# Substitutions in a nanobody against an Rrf2 family regulator

The target, an Rrf2 family transcriptional regulator from Acanthopleuribacteraceae: MLRLPKSVDYGILILLTLYEADQAETLSALQVARACGLPHQQVAKLLKLLQRRDAVESIRGPRGGYRLKADGAVLSLQQIYDMIEGPLALTECMSDEPCHCRVMENCRLQPYMVAVNQTIEHAFSGITLRQISEKKKPLPPFSDQIGMVV

The starting nanobody: QVQLQESGGGLVQAGSSLRLACAATGSLSSIFVVGWYRQAPGKQRGMVAIINPAGGTEYADSVKGRFTISRDNAKNTVYLQMNSLKPEDTATYYCHAYARGYDGGKSTFKRYWGQGTQVTVSS

Predicted structure:
Amino acid sequence: MLRLPKSVDYGILILLTLYEADQAETLSALQVARACGLPHQQVAKLLKLLQRRDAVESIRGPRGGYRLKADGAVLSLQQIYDMIEGPLALTECMSDEPCHCRVMENCRLQPYMVAVNQTIEHAFSGITLRQISEKKKPLPPFSDQIGMVV
Amino acid sequence: QVQLQESGGGLVQAGSSLRLACAATGSLSSIFVVGWYRQAPGKQRGMVAIINPAGGTEYADSVKGRFTISRDNAKNTVYLQMNSLKPEDTATYYCHAYARGYDGGKSTFKRYWGQGTQVTVSS
Repeated sequence: MLRLPKSVDYGILILLTLYEADQAETLSALQVARACGLPHQQVAKLLKLLQRRDAVESIRGPRGGYRLKADGAVLSLQQIYDMIEGPLALTECMSDEPCHCRVMENCRLQPYMVAVNQTIEHAFSGITLRQISEKKKPLPPFSDQIGMVV
Repeated sequence: QVQLQESGGGLVQAGSSLRLACAATGSLSSIFVVGWYRQAPGKQRGMVAIINPAGGTEYADSVKGRFTISRDNAKNTVYLQMNSLKPEDTATYYCHAYARGYDGGKSTFKRYWGQGTQVTVSS
């Protein structure tokens, strides 16, 4: 079954929480965790990762916390996925890691899985934090996008 | 190594238009966000307009309806069309990119700035 990693789901929710907060305010990891309904330790770990990706900033002091960078509104789900997990790779053969596929040189499936992977990446790149927060419709469904490529 | 080069600034009268261009050189295989920031003397640098590769845009409230950001992927260039310019738009305009790179096979995430181009709007 295809599904997003929990880390990516949590990262999207964390970034949405920061996006919807007042721009003048910062949120602690605990405040973000409460707003998301997520475990504090996982939220803190993901906030540090997102800070290393320079998607959020950390402000020290008693009124400190985390805040989304000014360009965060236009971050897409594809970019958030990439920040947390690296580029989308539906099969082992499309990742940067060594492939253990025994049919790799003549794999009949690879061209079709590359096309599916690209289609999913395209769908994700059309969905931004702002669109989700504003409850706008996502890009057209997978089948509609495939038809448009013709 | 990524370099951003701005062009198209200048001195114009209020109500005029200008088009800024930002050309990127180097390896920008994954640009997350690119856009324009500006800084007037004595003020902090602030966002003006940003765009992602899928065409999602964001504008500062002070420029909505007057400025339009667009991109030409074939030329690796981002444009800022500035219409109905006001004296308050006088500033140094900086191109900015937030991009993924690779170092030792691992993703890195960096921000790049151009040198700036001056826009001066006289009354």

The site combines helical and loop residues of the target. It offers nonpolar surface at Val74 and Met83, acidic groups at Asp54, Asp71 and Asp82, and basic ones at Arg53 and Arg130. All three nanobody CDR loops reach it. Residues are numbered sequentially along each chain, not by an antibody scheme.

Every structure and every effect on binding described here comes from computation, with no experimental measurement. Each variant is built from, and compared with, the current lead, initially the starting nanobody.

## 1. S107L

Ser107, in the nanobody's CDR3, has no lasting contact with the target. With leucine there, the variant ranks higher and becomes the current lead. Leu107 rests against target Arg53. Arginine has a nonpolar stem beneath its charged tip, and leucine probably covers surface there that serine is too short to reach.

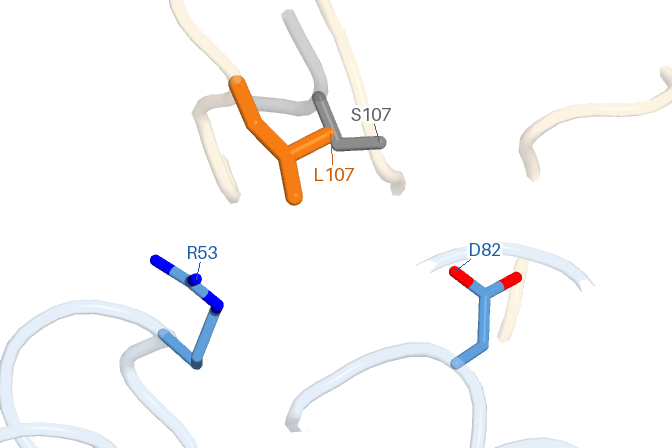
S107L near target Arg53 and Asp82, with the old side chain in gray, the new one in orange and target residues in blue. Only one of the repeated predictions is pictured each time, with dashes for its possible hydrogen bonds; only those that persist from model to model count as bonds in the text.

## 2. Y102K + F109E

Both positions lie in CDR3, where Tyr102 makes no consistent contact and Phe109 lies against target Arg53 and Met83. The variant ranks far lower and is dropped. No reliable binding pose emerges, so there are no new contacts to inspect. Putting a carboxylate beside methionine is plausibly costly, but the lysine could also be responsible.

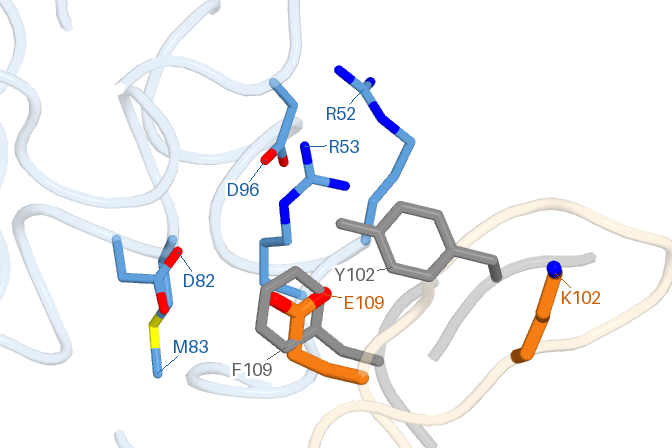
Y102K + F109E with target Arg52, Arg53, Asp82, Met83 and Asp96.

## 3. F32Y + R111S

In CDR1, Phe32 touches target Gln79, Asp82 and Met83, and its backbone hydrogen-bonds to Gln79. In CDR3, Arg111 forms salt bridges with target Asp54 and Asp71 and bonds to the Asp54 backbone, despite the nearby positive charge of target Lys69.

The pair ranks far lower, without a dependable pose, and is discarded. Removing the arginine is the more drastic chemical change, although this variant alone cannot assign blame.

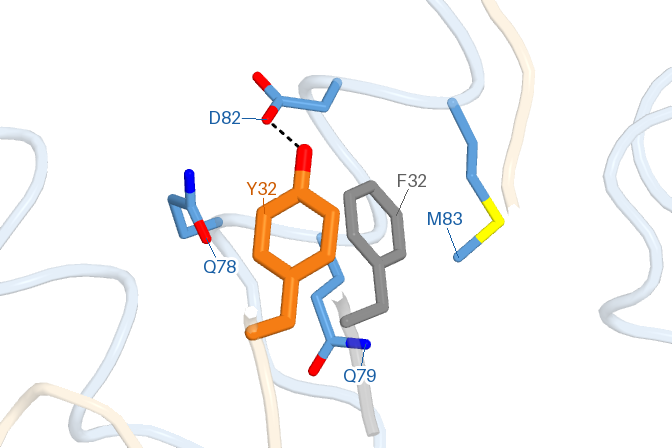
F32Y beside target Gln78, Gln79, Asp82 and Met83.

## 4. R111S

Here only Arg111, the partner of target Asp54 and Asp71, is replaced. The variant again ranks far lower and has no convincing pose, so the lead keeps its arginine. This substitution is enough to account for the previous result. Serine is short and neutral, and presumably cannot replace a side chain that links two carboxylates and a backbone carbonyl.

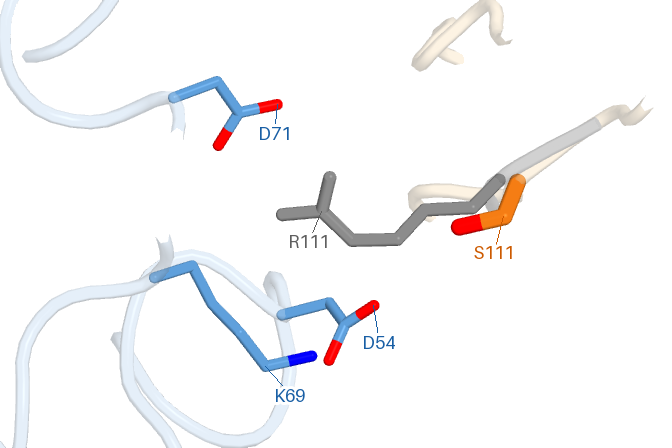
R111S overlaid on the earlier design's pose, with target Asp54, Lys69 and Asp71.

## 5. F32Y + G56V

The substitution at Phe32, which lies on target Gln79, Asp82 and Met83, is now paired with one at CDR2 Gly56, which only grazes target Val74. This combination ranks higher and takes the lead.

Tyr32 retains the Gln79 and Met83 contacts and adds a hydrogen bond to Asp82. Val56 reaches target Thr128, and nanobody Tyr98 gains a bond to the backbone of target Ala55. A hydroxyl suits the acidic neighbor and valine supplies packing that glycine cannot, so either or both may help.

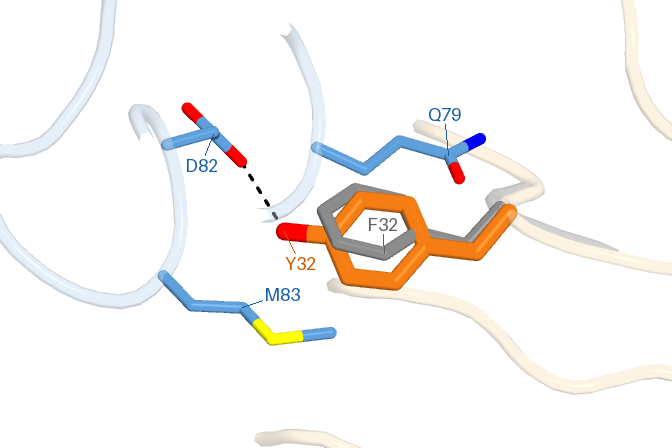
F32Y with target Gln79, Asp82 and Met83.

## 6. N52L + V56W

Within CDR2, Asn52 touches target Val74 and hydrogen-bonds to its backbone, while Val56 sits on target Thr128. The variant ranks far lower, yields no trustworthy pose and is set aside. Leucine cannot make the side-chain hydrogen bond, and tryptophan may be too bulky for its space, but the two effects cannot be separated.

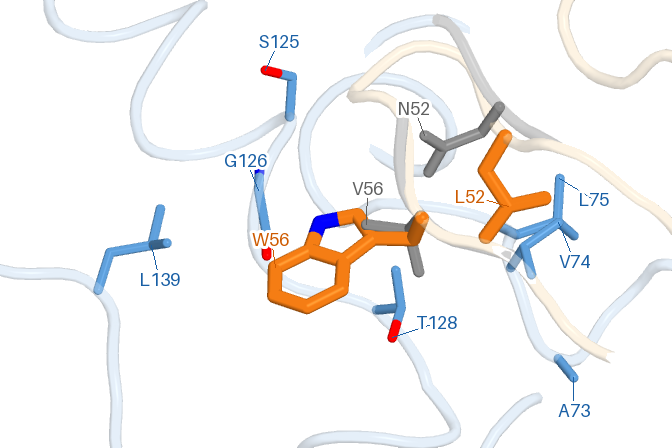
N52L + V56W overlaid on the earlier design's pose, near target Val74, Leu75, Ser125 and Thr128.

## 7. Y98S

Tyr98 of CDR3 bonds to the backbones of target Arg53 and Ala55 and nestles against target Asp54, Leu75 and Met83. Serine here ranks far lower, so tyrosine stays.

Ser98 merely brushes target Asp71 and Gln79. Nanobody Tyr32 and Val33 lose contacts too, and small gains elsewhere do not compensate. A hydroxyl alone appears insufficient: the ring probably both fills the space and carries that hydroxyl to the target backbone.

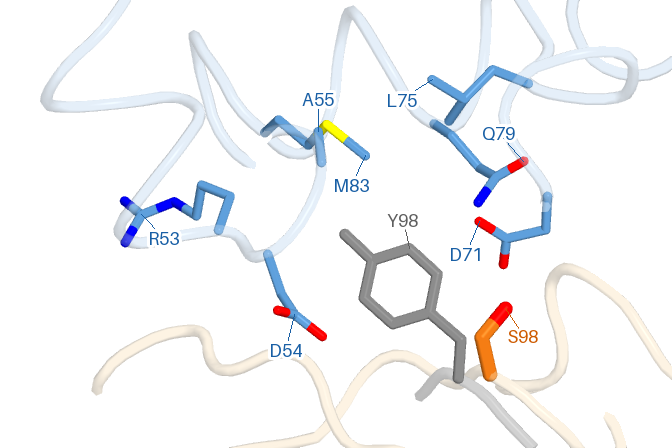
Y98S among target Arg53, Asp54, Ala55, Leu75 and Met83.

## 8. Y32R

Nanobody Tyr32 lies on target Gln79 and Met83, bonding to Asp82 and, through its backbone, to Gln79. The arginine variant ranks far lower and is not kept.

Arg32 forms a salt bridge with Asp82 and still touches Gln79, but the Met83 contact and the backbone bond disappear, as does the bond from nanobody Tyr98 to target Ala55. Since phenylalanine and tyrosine are both accommodated, an aromatic ring seems to matter more here than a complementary charge.

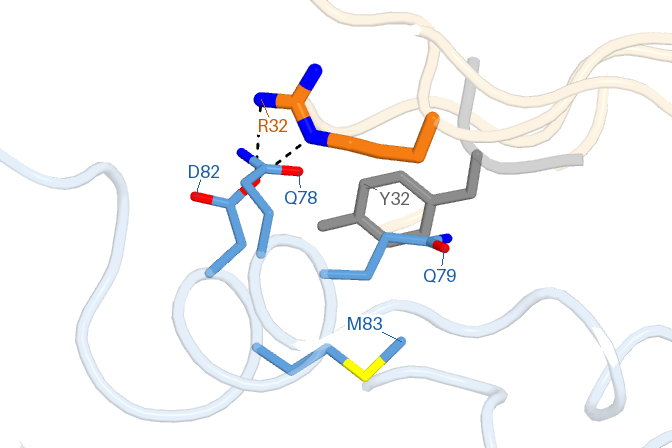
Y32R with target Gln78, Gln79, Asp82 and Met83.

## 9. V33I + E58D

Val33 in CDR1 contacts target Asp71 and Val74. Glu58 in CDR2 touches target Ala73 and pairs with target Arg130. Together the substitutions rank higher, and both enter the current lead.

Ile33 extends the packing to target Leu75, while Asp58 preserves the salt bridge but leaves Ala73. The bond from nanobody Tyr98 to target Ala55 is lost. Fuller nonpolar packing is a plausible source of the gain, though neither substitution is tested alone.

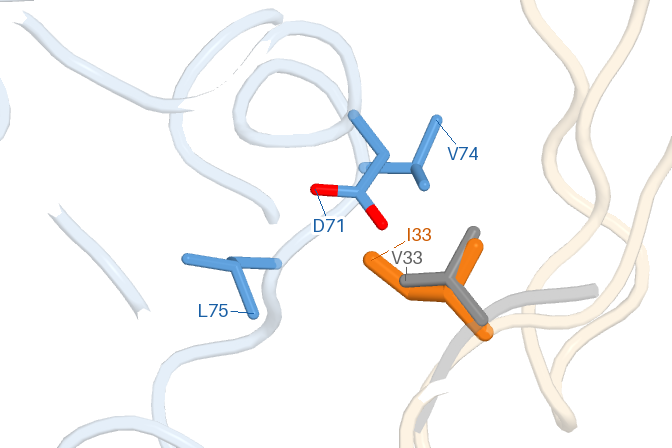
V33I against target Asp71, Val74 and Leu75.

## 10. I50E + F109D

Ile50 in CDR2 covers target Asp71 and Val74, and Phe109 in CDR3 covers target Arg53 and Met83. With both made acidic, the variant ranks far lower and has no credible pose, leaving the lead unchanged. Each substitution puts charge against nonpolar surface, and Glu50 might also repel Asp71. Either could be decisive.

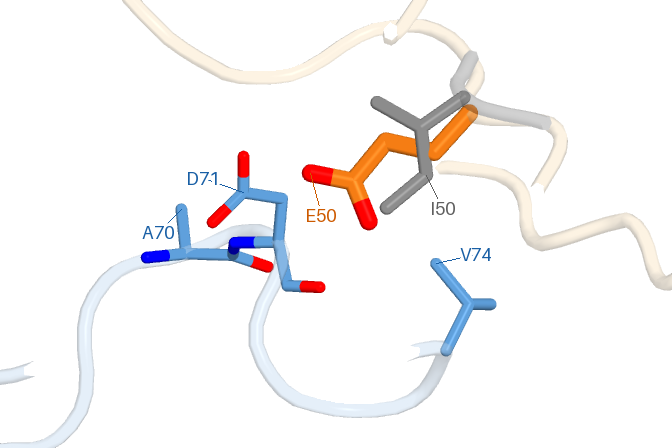
I50E overlaid on the earlier design's pose, with target Ala70, Asp71 and Val74.

## 11. V56I + F109I

In the current lead, Val56 contacts target Val74 and Thr128, and Phe109 still meets target Arg53 and Met83. The double isoleucine variant ranks about the same and is not adopted.

Ile56 touches target Gly126 and Thr128, and Ile109 keeps both of phenylalanine's partners. Position 109 therefore seems not to require a ring, at least in this pairing.

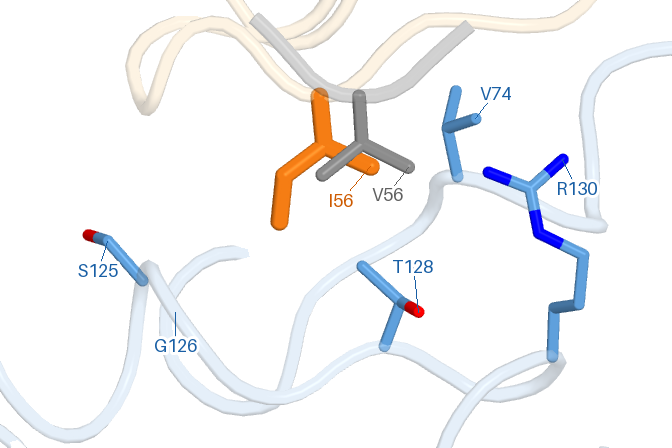
V56I near target Val74, Gly126 and Thr128.

## 12. R100S

Arg100 in CDR3 makes a salt bridge with target Asp82. Replacing it with serine leaves the ranking essentially level, and the lead is retained.

Ser100 has no persistent contact. Nanobody Tyr98 gains bonds to the target backbone, while it and Tyr32 lose touch with target Met83. Unlike the network around nanobody Arg111, this single ion pair appears dispensable, perhaps because water competes well for its charges or because the rearrangement offsets its loss.

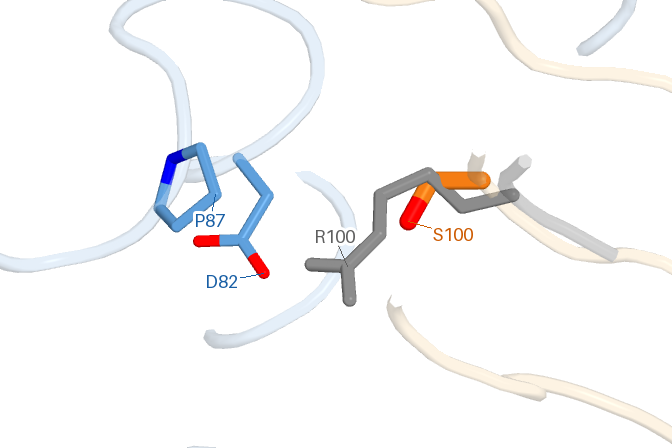
R100S beside target Asp82 and Pro87.

## 13. I33Y + F109A

Nanobody Ile33 rests on target Asp71, Val74 and Leu75, and Phe109 on target Arg53 and Met83. Enlarging one and shrinking the other gives a variant that ranks roughly even with the lead and is not carried forward.

Tyr33 adds contact with target Ala70 and a bond to the Asp71 backbone. Ala109 keeps only Arg53. Meanwhile, nanobody Arg111 loses its salt bridge to Asp71, and nanobody Asp58 comes close to that same negative charge. Gains and losses may be cancelling.

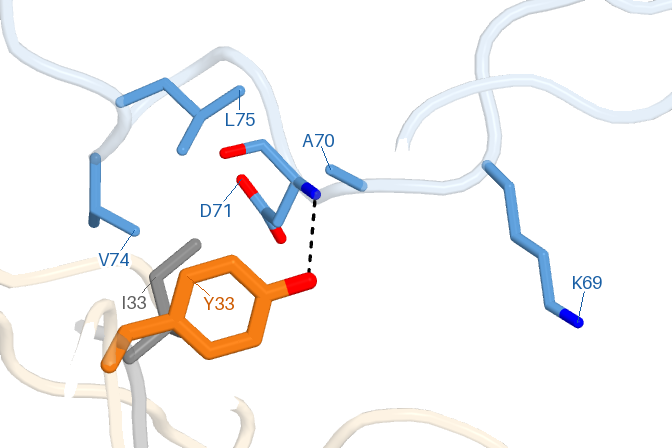
I33Y with target Ala70, Asp71, Val74 and Leu75.

## 14. P53N

Pro53 in the nanobody's CDR2 makes only glancing contact with target Gln79. Asparagine ranks higher and joins the current lead.

Asn53 hydrogen-bonds to target Gln78. Nanobody Tyr32 now touches Gln78 too, nanobody Ala54 meets target Ser125, and nanobody Asp58 regains target Ala73. In exchange, Tyr32 loses its backbone bond to Gln79, and both it and Tyr98 leave target Met83. An amide suits a glutamine partner, and removing proline may also let the loop settle differently.

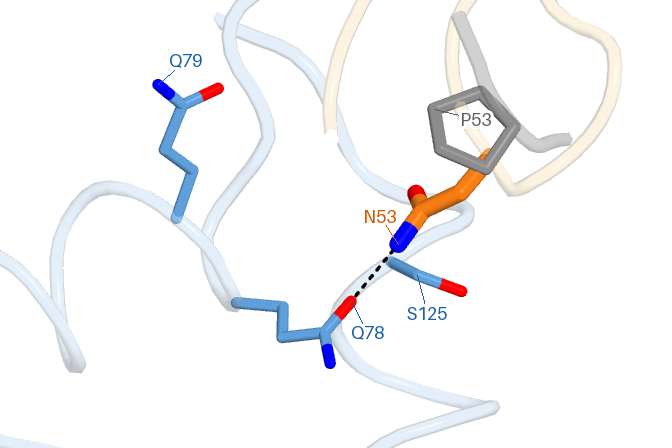
P53N near target Gln78, Gln79 and Ser125.

## 15. S30R

Ser30 in CDR1 has no stable target contact. With arginine, the variant ranks about level and is not retained. Arg30 does form a salt bridge with target Glu121, but a pair at the rim may gain little once the costs of shedding water and ordering a long side chain are paid.

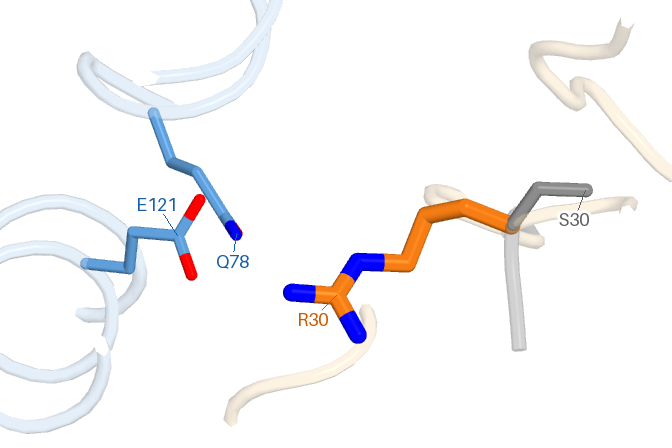
S30R with target Gln78 and Glu121.

## The resulting design

The best design overall is variant 14, which carries F32Y + V33I + P53N + G56V + E58D + S107L. It ranks far higher than the starting nanobody, and its interface is predicted with confidence.

Its sequence: QVQLQESGGGLVQAGSSLRLACAATGSLSSIYIVGWYRQAPGKQRGMVAIINNAGVTDYADSVKGRFTISRDNAKNTVYLQMNSLKPEDTATYYCHAYARGYDGGKLTFKRYWGQGTQVTVSS

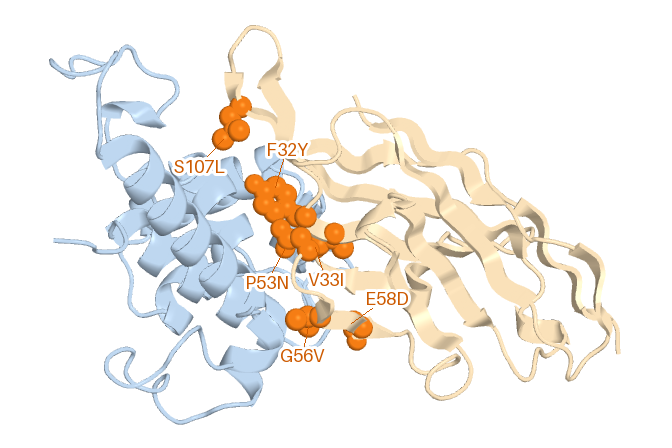
The whole final complex, with the target in pale blue, the nanobody in pale orange and side chains that differ from the start as orange spheres.

## What this target wants from a binder

The predictions most clearly favor three nanobody side chains: arginine at 111 to engage target Asp54 and Asp71, tyrosine at 98 to reach the target backbone from Arg53 to Ala55, and an aromatic ring at 32 beside target Gln79 and Asp82. Leucine at 107, near target Arg53 and Pro87, and asparagine at 53, facing target Gln78, each improve predicted binding on their own.

With less certainty, because they are tested only in pairs, the predictions favor nonpolar residues at 33 and 50 over target Val74, asparagine at 52 for the Val74 backbone, a modest branched residue at 56 against target Thr128, and a nonpolar residue at 109 near target Met83. An acid at 58 maintains the pairing with target Arg130.

The substitutions to avoid are serine at 98 or 111 and arginine at 32. Acids at 50 or 109, lysine at 102, leucine at 52 and tryptophan at 56 are suspect, each appearing only in pairs that rank far lower. Salt bridges from positions 30 and 100 make little difference to predicted binding.